# Side-chain changes in a minibinder against HicB

The target was the pilus assembly protein HicB from Prevotellaceae.

Target sequence: MSILVMVECGNDGSYSCYSAAPIGDYGLVDGDGKTVAQAKEDFLKAIEECRKAYPDDERYCNLTFEYRYDLRSFFNDFSHLNVSDIAKRAGIKPSLMRQYMSGEKTADEQTYECLSACIEQIKAERCATS

Starting binder sequence: GEEEEEEEDLKLLISLYSPREFRKRIREKAAETKGYSIETLESALIEIVMEEAGISSPEEISESLKERVLKLFPAILIRVANQ

The two are predicted to dock like this:
């Protein structure tokens, strides 16, 4: 069973993962961390704790997780960055980038990784010229 | 009807769960009640939902909504119980 998991960045700069819908008897599950990877790890820990609480329930034996990124929340750190330049570097159409910024669409893992790499490049270039 | 009420309750609870501050509040309350009975933890969760939904009296919360609350947040209860 594939579970849709939302990933967001909070106002305090930390990250959270949460299930988009209830997962059977687990209900709504979430995890937090200082990085996206740590938030995913905490989410998976919460899932394992639930699995141990329902050890004979085969519904939960083969859970897989699809992560979707609410990019609106990630651009709080981008107030000094040009969103159009980020989209251009990542090869993302301006219309799609606007949908990510409005929350109309969420990004898949590959898109998030590409955008993150582009943002890190821009930050490195700015540090090199200062 | 009853099905319409259940759909409304589900929409309400999902809308409450989506803000990160609500999830953080639930985790903090669950941690504060660690070592108490499970009924105490369940009552605390229902109280938080009532506050966030603007329900001022226990008599105003339906049994359907209470049941839905307890069914939707067991992961937090499990985490607290296991720590």
């Amino acid at each position: 069973m594939s579970i849709l998991v939302m990933v967001e960045c909070g106002n305090d700069g930390s990250y959270s993962c949460y299930s988009a819908a209830p997962i059977g008897d687990y209900g709504l599950v979430d995890g937090d961390g200082k990085t996206v990877a740590q938030a995913k790890e905490d989410f998976l820990k919460a899932i394992e704790e639930c699995r141990k609480a329902y050890p004979d329930d085969e519904r939960y034996c083969n859970l897989t997780f699809e992560y979707r990124y609410d990019l609106r929340s990630f651009f709080n750190d981008f107030s000094h960055l040009n969103v159009s330049d980020i989209a251009k570097r990542a090869g993302i159409k301006p219309s799609l980038m606007r949908q990510y910024m409005s929350g109309e669409k969420t990004a898949d893992e590959q898109t998030y990784e590409c955008l993150s790499a582009c943002i890190e490049q821009i930050k490195a270039e700015r540090c090199a010229t200062s | 009807g009853e099905e319409e009420e259940e759909e409304e309750d589900l929409k309400l609870l999902i809308s409450l769960y989506s803000p990160r501050e609500f999830r953080k509040r639930i985790r903090e309350k669950a941690a504060e009640t660690k070592g108490y009975s499970i009924e105490t933890l369940e009552s605390a969760l229902i109280e938080i939902v009532m506050e966030e939904a603007g329900i001022s009296s226990p008599e105003e919360i339906s049994e359907s909504l209470k049941e839905r609350v307890l069914k939707l947040f067991p992961a937090i209860l499990i985490r607290v119980a296991n720590q």

All structures were modelled, and the effect of each mutation on binding was assessed by computation rather than by experiment.

## The two interface strands of contact, from helix 1 to helix 4

The first variant of the binder was Y17→F + A75→I. Y17, in helix 1, had packed against the target's Y18 and L28 and hydrogen-bonded to the backbone of L28, V29 and D30. A75, in helix 4, had rested on the target's V29 and formed a backbone hydrogen bond with Y26. In the prediction, this mutant looked like a long step backward, and the starting design remained the parent. No reliable bound structure emerged. Either the missing hydroxyl or the added bulk could have been responsible.

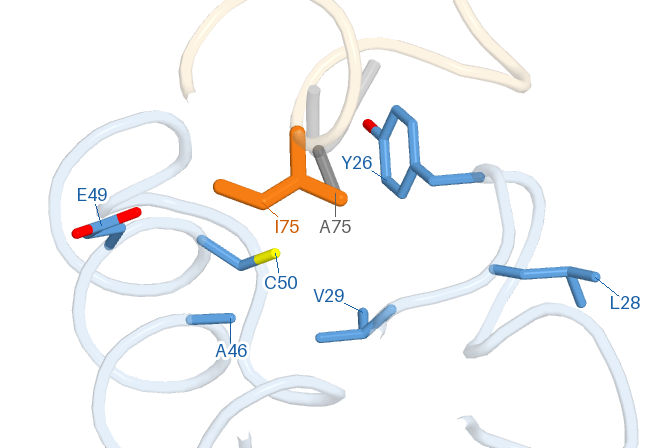
A75→I near the target's Y26, V29, A46 and C50, with the old side chain in gray, the new one in orange and target residues in blue. Dashes in these pictures mark polar contacts in a single prediction; the discussion ignores those that don't recur across predictions.

R23→S + K71→E + F73→M came next. R23, in helix 2, had formed salt bridges with the target's E8 and D30, hydrogen-bonded to S16 and lain against Y18, whereas K71 and F73 had only grazed the target's G27 and L28, respectively. Placed in the parent, these mutations shifted predicted binding very unfavorably and were discarded. The complex could not be modelled with confidence. Serine has neither the reach nor the charge of arginine, which made position 23 a plausible, though unisolated, cause.

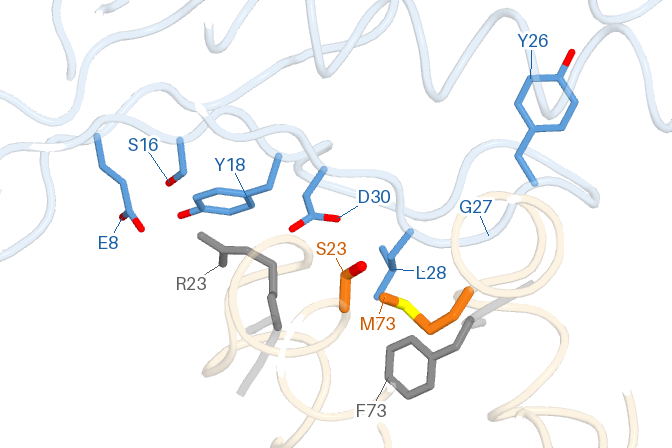
R23→S and F73→M laid onto the parent's pose, near the target's E8, S16, L28 and D30.

A75→E + I78→V + R79→F altered the side of helix 4 that faced a target helix. Beyond the contacts of A75, I78 had packed on the target's E49, C50 and A53, and R79 had paired with D42 and E49. The predicted interaction suffered severely, and the parent was retained. Again there was no trustworthy pose. Removing a positive charge and adding a negative one near acidic residues probably suited this surface poorly, and valine may also have weakened the packing.

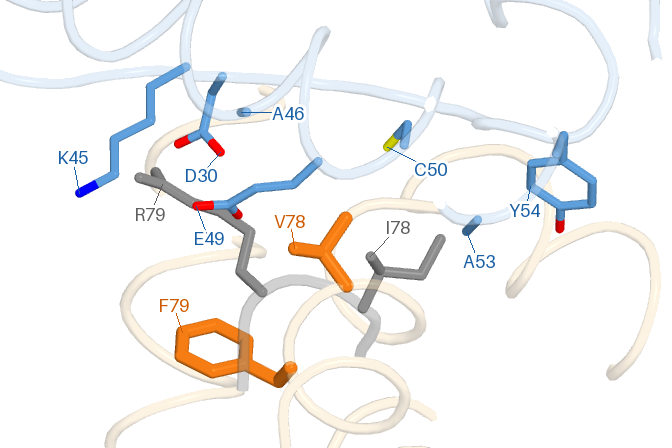
I78→V and R79→F laid onto the parent's pose, near the target's A46, E49, C50 and A53.

## The margins of the interface

R68→Q changed a helix 4 residue that had made no consistent contact with the target. Here the mutation raised predicted binding, and the variant became the parent. Q68 made no lasting contact either. Elsewhere, the binder's I14 settled against the target's P22, while R79 gained a hydrogen bond to the backbone of the target's D42 and no longer sat near the like-charged K45. The benefit was presumably indirect, and the contacts did not reveal how it arose.

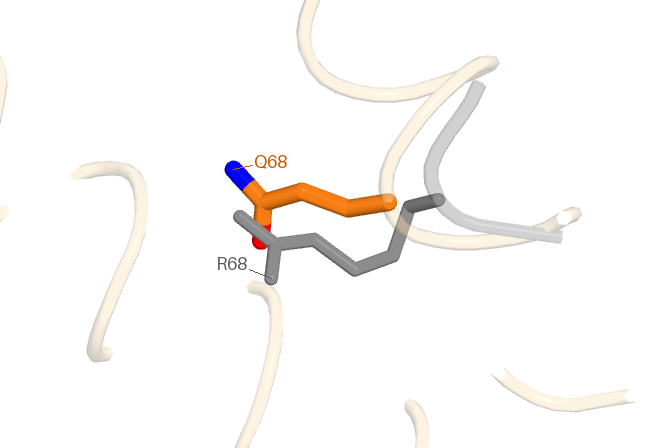
R68→Q, with no target residue close enough to be drawn.

In I14→V + T33→A + K71→A, only I14 had been well packed, against the target's P22; K71 had brushed the target's G27, and T33 had no regular partner. The variant was predicted to lose affinity and was set aside. V14 merely skimmed the target's L28. The binder's Y17 lost its packing on Y18 and L28, and its R23 bridged to the target's D32 while giving up E8. The shorter side chain at 14 may have let helix 1 shift, although the other mutations could have contributed.

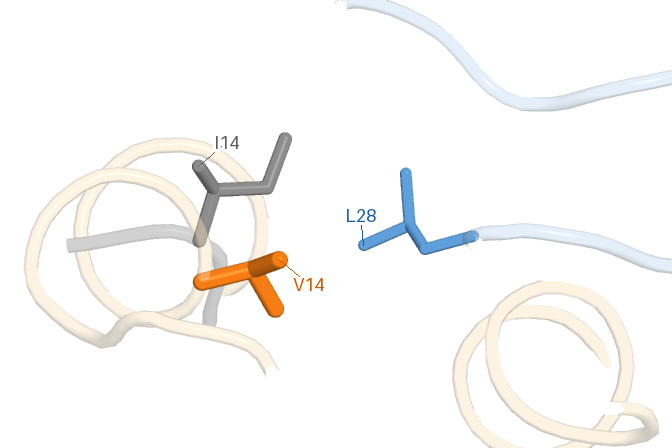
I14→V near the target's L28, with the old binder laid onto the new pose.

P19→Q + P74→K replaced two prolines. P19, in the loop after helix 1, had no steady partner, and P74, in helix 4, had packed on the target's Y26. The pair strongly favored binding in the model and was carried forward. Q19 made no steady contact, and K74 only lightly touched the target's D25, Y26 and Y54. The binder's Y17 gained packing on V29, and R20 took over from R23 the hydrogen bond to the target's S16. Because proline restricts the backbone and lacks an amide hydrogen, its removal may have allowed a better fit, but neither site could be credited alone.

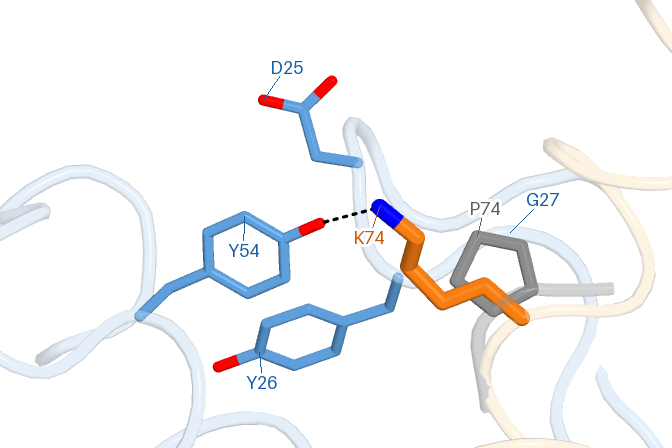
P74→K beside the target's D25, Y26, G27 and Y54.

## Helices 1 and 2 against the target's strands

R23→Q changed a single residue, which had bridged to the target's E8 and D30 and packed on Y18 and D30. The mutant looked like a step backward in predicted binding and was not kept. Q23 hydrogen-bonded to the target's S16 but reproduced neither the salt bridges nor the packing. A neutral amide apparently could not replace a long, positive side chain between two carboxylates, a reading consistent with the earlier serine variant.

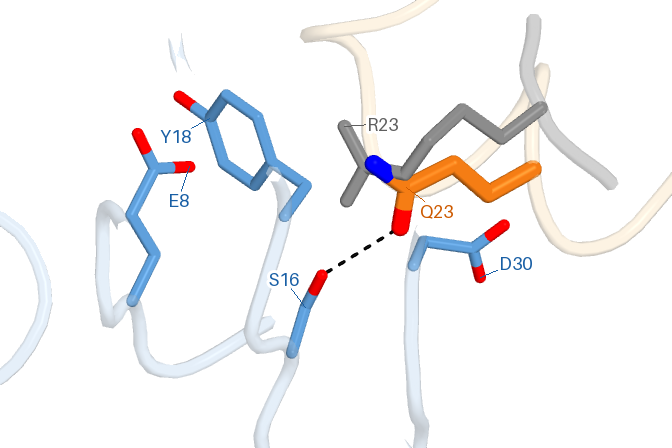
R23→Q among the target's E8, S16, Y18 and D30.

Y17→W + R20→F + N82→M introduced three more hydrophobic side chains. Y17 had packed and hydrogen-bonded along the target's L28 to D30. R20 had lain on the target's E8 and G10, bridged to D12 and hydrogen-bonded to S14 and S16, while N82 had scarcely reached E49. In the parent, these mutations shifted predicted binding favorably, and all three were adopted. W17 covered the target's Y18, L28, V29 and D30 and hydrogen-bonded to the backbone of S19. F20 lay across E8, G10, D12 and S16, and M82 packed on E49. The binder's K24 now paired with the target's D12, and E21 hydrogen-bonded to N11. Broader packing may have outweighed the lost polar bonds, with glycine at the target's position 10 leaving room for a flat ring.

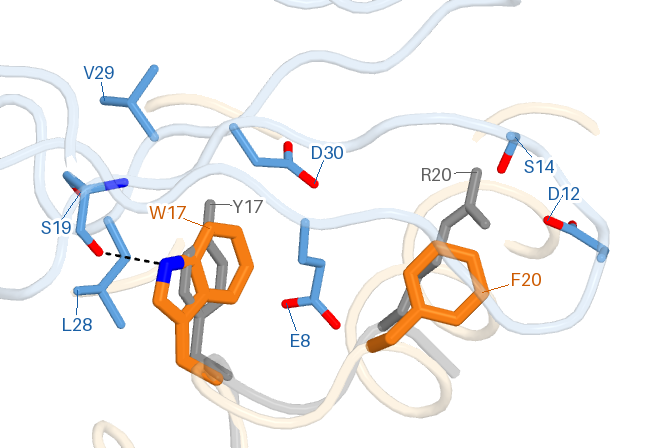
Y17→W and R20→F near the target's E8, D12, S19, L28 and D30.

K24→L replaced the helix 2 lysine that had paired with the target's D12. The predicted interaction was essentially unaffected, and the parent stood. L24 found no stable partner. The salt bridge therefore seemed to contribute little, as is common for ion pairs exposed to water.

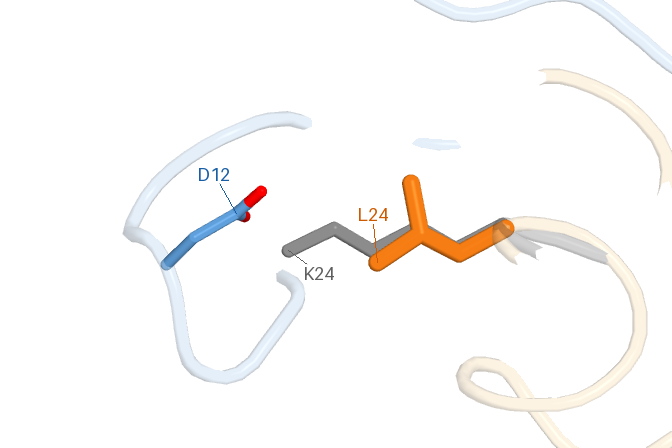
K24→L near the target's D12.

L13→V + I14→E + K71→R followed. I14 had packed on the target's P22, while L13 and K71 had only skirted the target's L28 and G27. Here the mutations kept predicted binding steady and were not adopted. V13 and R71 stayed marginal, and E14 glanced off the target's A21 and P22, but the binder's L10 now packed on P22. This neighbor may have compensated. Isoleucine at 14 was evidently dispensable in this setting, which cautioned against blaming the earlier valine alone.

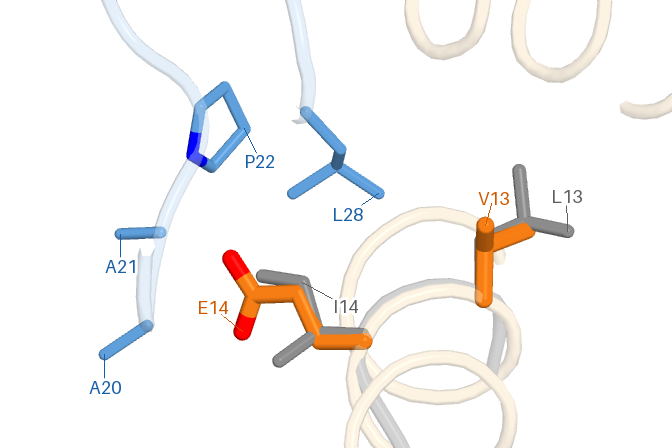
I14→E and L13→V near the target's A21, P22 and L28.

E21→K + R23→Q + R27→L changed three charges in helix 2. E21 had hydrogen-bonded to the target's N11, R23 had engaged E8, S16, Y18 and D30, and R27 had formed a salt bridge with D32. The variant was predicted to lose a great deal of affinity and was rejected. It yielded no dependable bound structure. Glutamine at 23 had already been unfavorable alone, and removing the second arginine probably left the acidic strands with too little opposing charge. The share of E21→K was unknown.

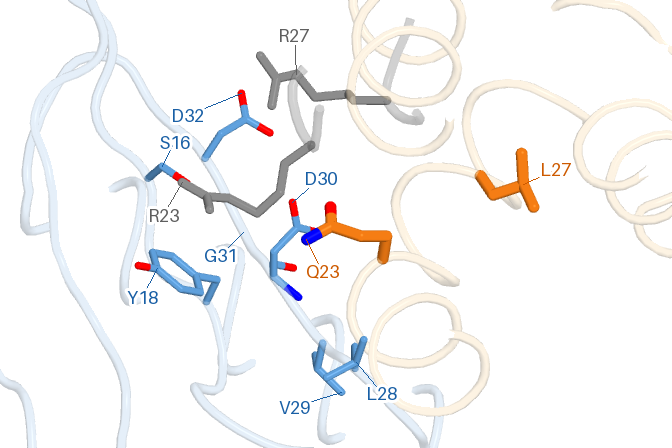
R23→Q and R27→L laid onto the parent's pose, near the target's S16, Y18, D30 and D32.

In L10→M + F20→L + K74→R, the main contact at stake was that of F20 with the target's E8, G10, D12 and S16. L10 had lightly touched the target's P22, and K74 its D25, Y26 and Y54. The combination had a neutral influence on predicted binding, so the parent was unchanged. M10 and R74 kept those faint contacts, L20 only brushed E8, G10 and S16, and the binder's E21 lost its bond to N11. Close aromatic packing at 20 thus appeared not to be essential.

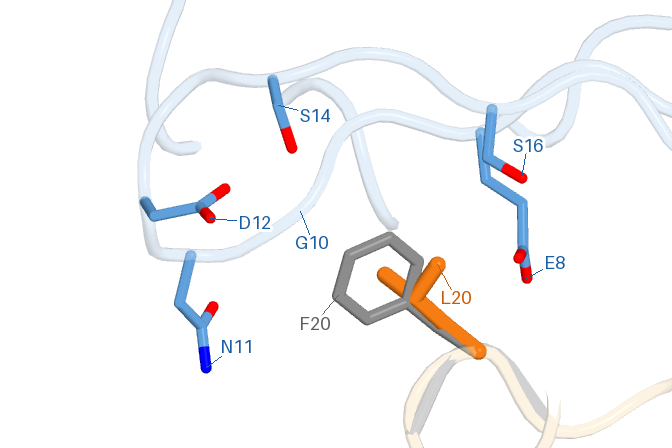
F20→L over the target's E8, G10, D12 and S16.

## The target's central loop and neighboring helix

A75→I was then examined alone. The alanine had packed on the target's V29 and formed a backbone hydrogen bond with Y26. The mutant looked like a step backward in the prediction and was dropped. I75 packed on the target's V29, A46 and C50, and the binder's K74 gained a hydrogen bond to Y54, but the backbone bond to Y26 disappeared. The branched side chain probably held the two main chains apart, at a cost that extra packing did not repay. Crowding would also fit the earlier variants with isoleucine or glutamate here.

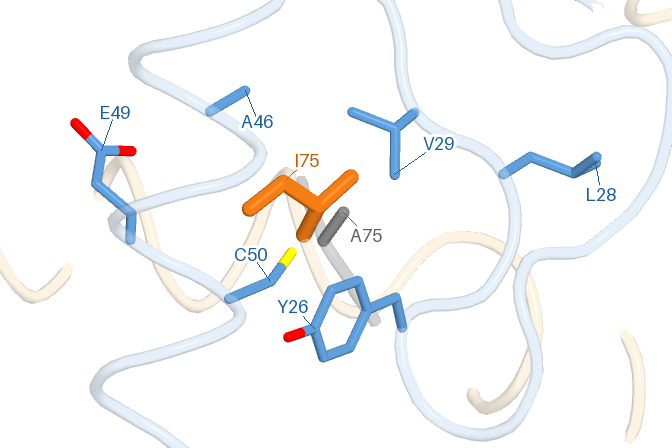
A75→I among the target's Y26, V29, A46 and C50.

W17→F + S18→A altered adjacent residues of helix 1. W17 had covered the target's Y18, L28, V29 and D30 and bonded to the S19 backbone, and S18 had barely reached the target's E8 and Y18. Placed in the parent, the pair left predicted binding about where it was and was not retained. F17 kept the packing without the hydrogen bond, and A18 packed on the target's Y18. The ring seemed to matter more than its polar group, suggesting that A75→I had been the greater liability in the first variant.

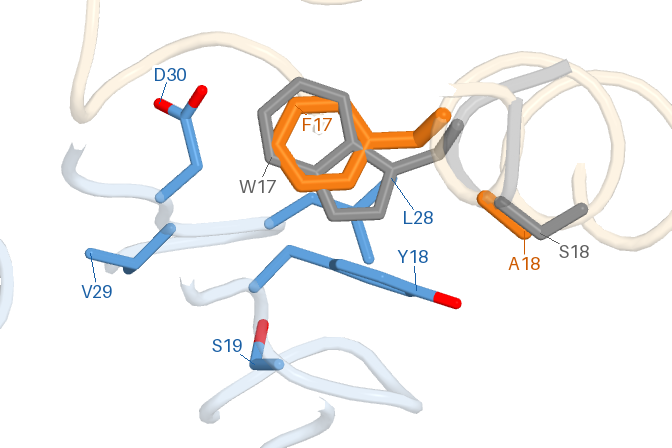
W17→F and S18→A near the target's Y18, S19, L28, V29 and D30.

K74→F replaced a lysine in loose contact with the target's D25, Y26 and Y54. The modelled interaction was little affected, and lysine was kept. F74 packed on the target's Y26, C50, A53 and Y54, but the binder's I78 lost C50 and A53, and F73 lost L28. The ring appeared to take over surface that its neighbor had already covered, with no net benefit.

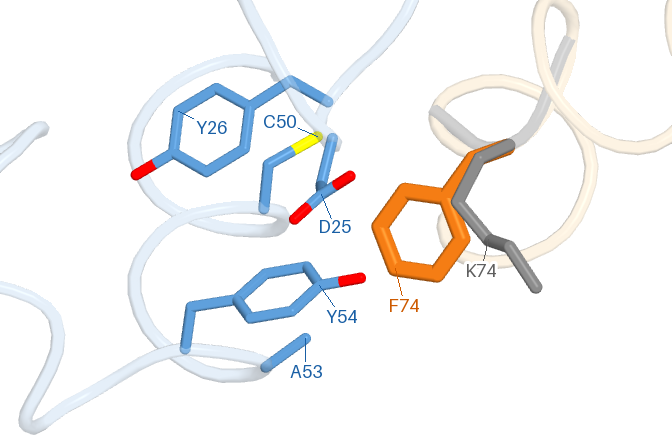
K74→F among the target's D25, Y26, C50, A53 and Y54.

## Charged and aromatic contacts across the site

L13→M + R27→Y + R79→N involved three helices. L13 had grazed the target's L28, R27 had paired with D32, and R79 had bridged to D42 and E49 while packing on A46. Here the mutations sharply lowered predicted binding and were discarded. M13 made no steady contact, Y27 packed on the target's D30 and bonded to its backbone, and N79 only packed on E49. The binder's A75 also lost its packing on V29. The loss of salt bridges on both sides of the site was the likeliest explanation, though the two arginines could not be weighed separately.

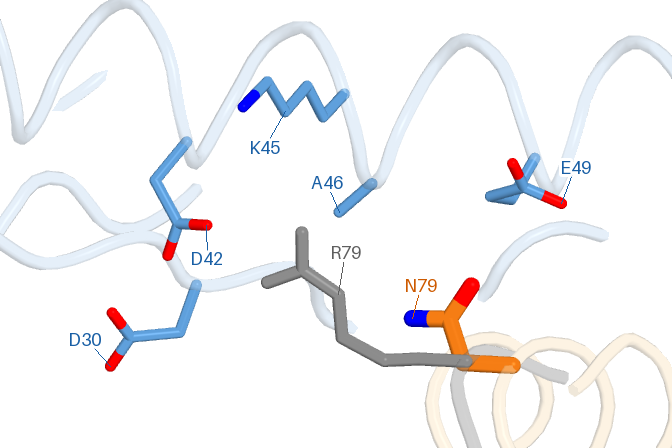
R79→N near the target's D42, K45, A46 and E49.

W17→Y restored the starting residue in place of the tryptophan that had covered the target's Y18 and L28 to D30 and bonded to S19. The variant was predicted to keep roughly the parent's affinity, and tryptophan stayed. Y17 packed on the same residues and hydrogen-bonded to D30 and to the backbone of L28, V29 and D30. The two rings appeared interchangeable, so the earlier gain from Y17→W + R20→F + N82→M probably owed little to tryptophan.

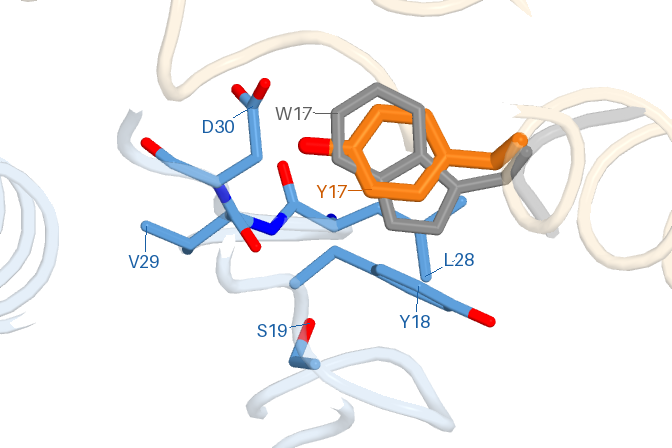
W17→Y near the target's Y18, S19, L28, V29 and D30.

## The binder and the target's preferences

The best design carried Y17→W + P19→Q + R20→F + R68→Q + P74→K + N82→M. Its interface was modelled with confidence, and its predicted binding far exceeded that of the starting design.

Final binder sequence: GEEEEEEEDLKLLISLWSQFEFRKRIREKAAETKGYSIETLESALIEIVMEEAGISSPEEISESLKEQVLKLFKAILIRVAMQ

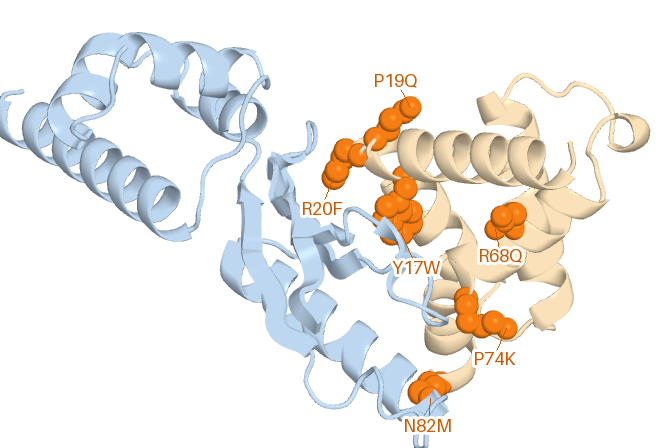
The final complex, with the target in pale blue, the binder in pale orange and side chains that differ from the start as orange spheres.

The predictions favored a binder with an aromatic ring at position 17, whether tryptophan, tyrosine or phenylalanine, over the target's Y18 and L28 to D30. They also favored a small residue at 75, where alanine allowed a backbone hydrogen bond to the target's Y26. The binder's L72 made a similar bond to L28 and its I78 packed on the target's helix, although L72 was never varied and I78 never alone.

Around these contacts, the models favored arginines facing the target's acidic residues: R23 toward E8 and D30, R27 toward D32, and R79 toward D42 and E49. Only R23 was tested in isolation. Phenylalanine or leucine served at 20, methionine at 82 accompanied a predicted gain, and glutamine was preferred to arginine at 68. Position 24 tolerated the loss of its charge, and 74 accepted lysine, arginine or phenylalanine. The predictions argued against bulk at 75, against neutralizing the arginines at 23, 27 and 79, and against keeping both prolines at 19 and 74.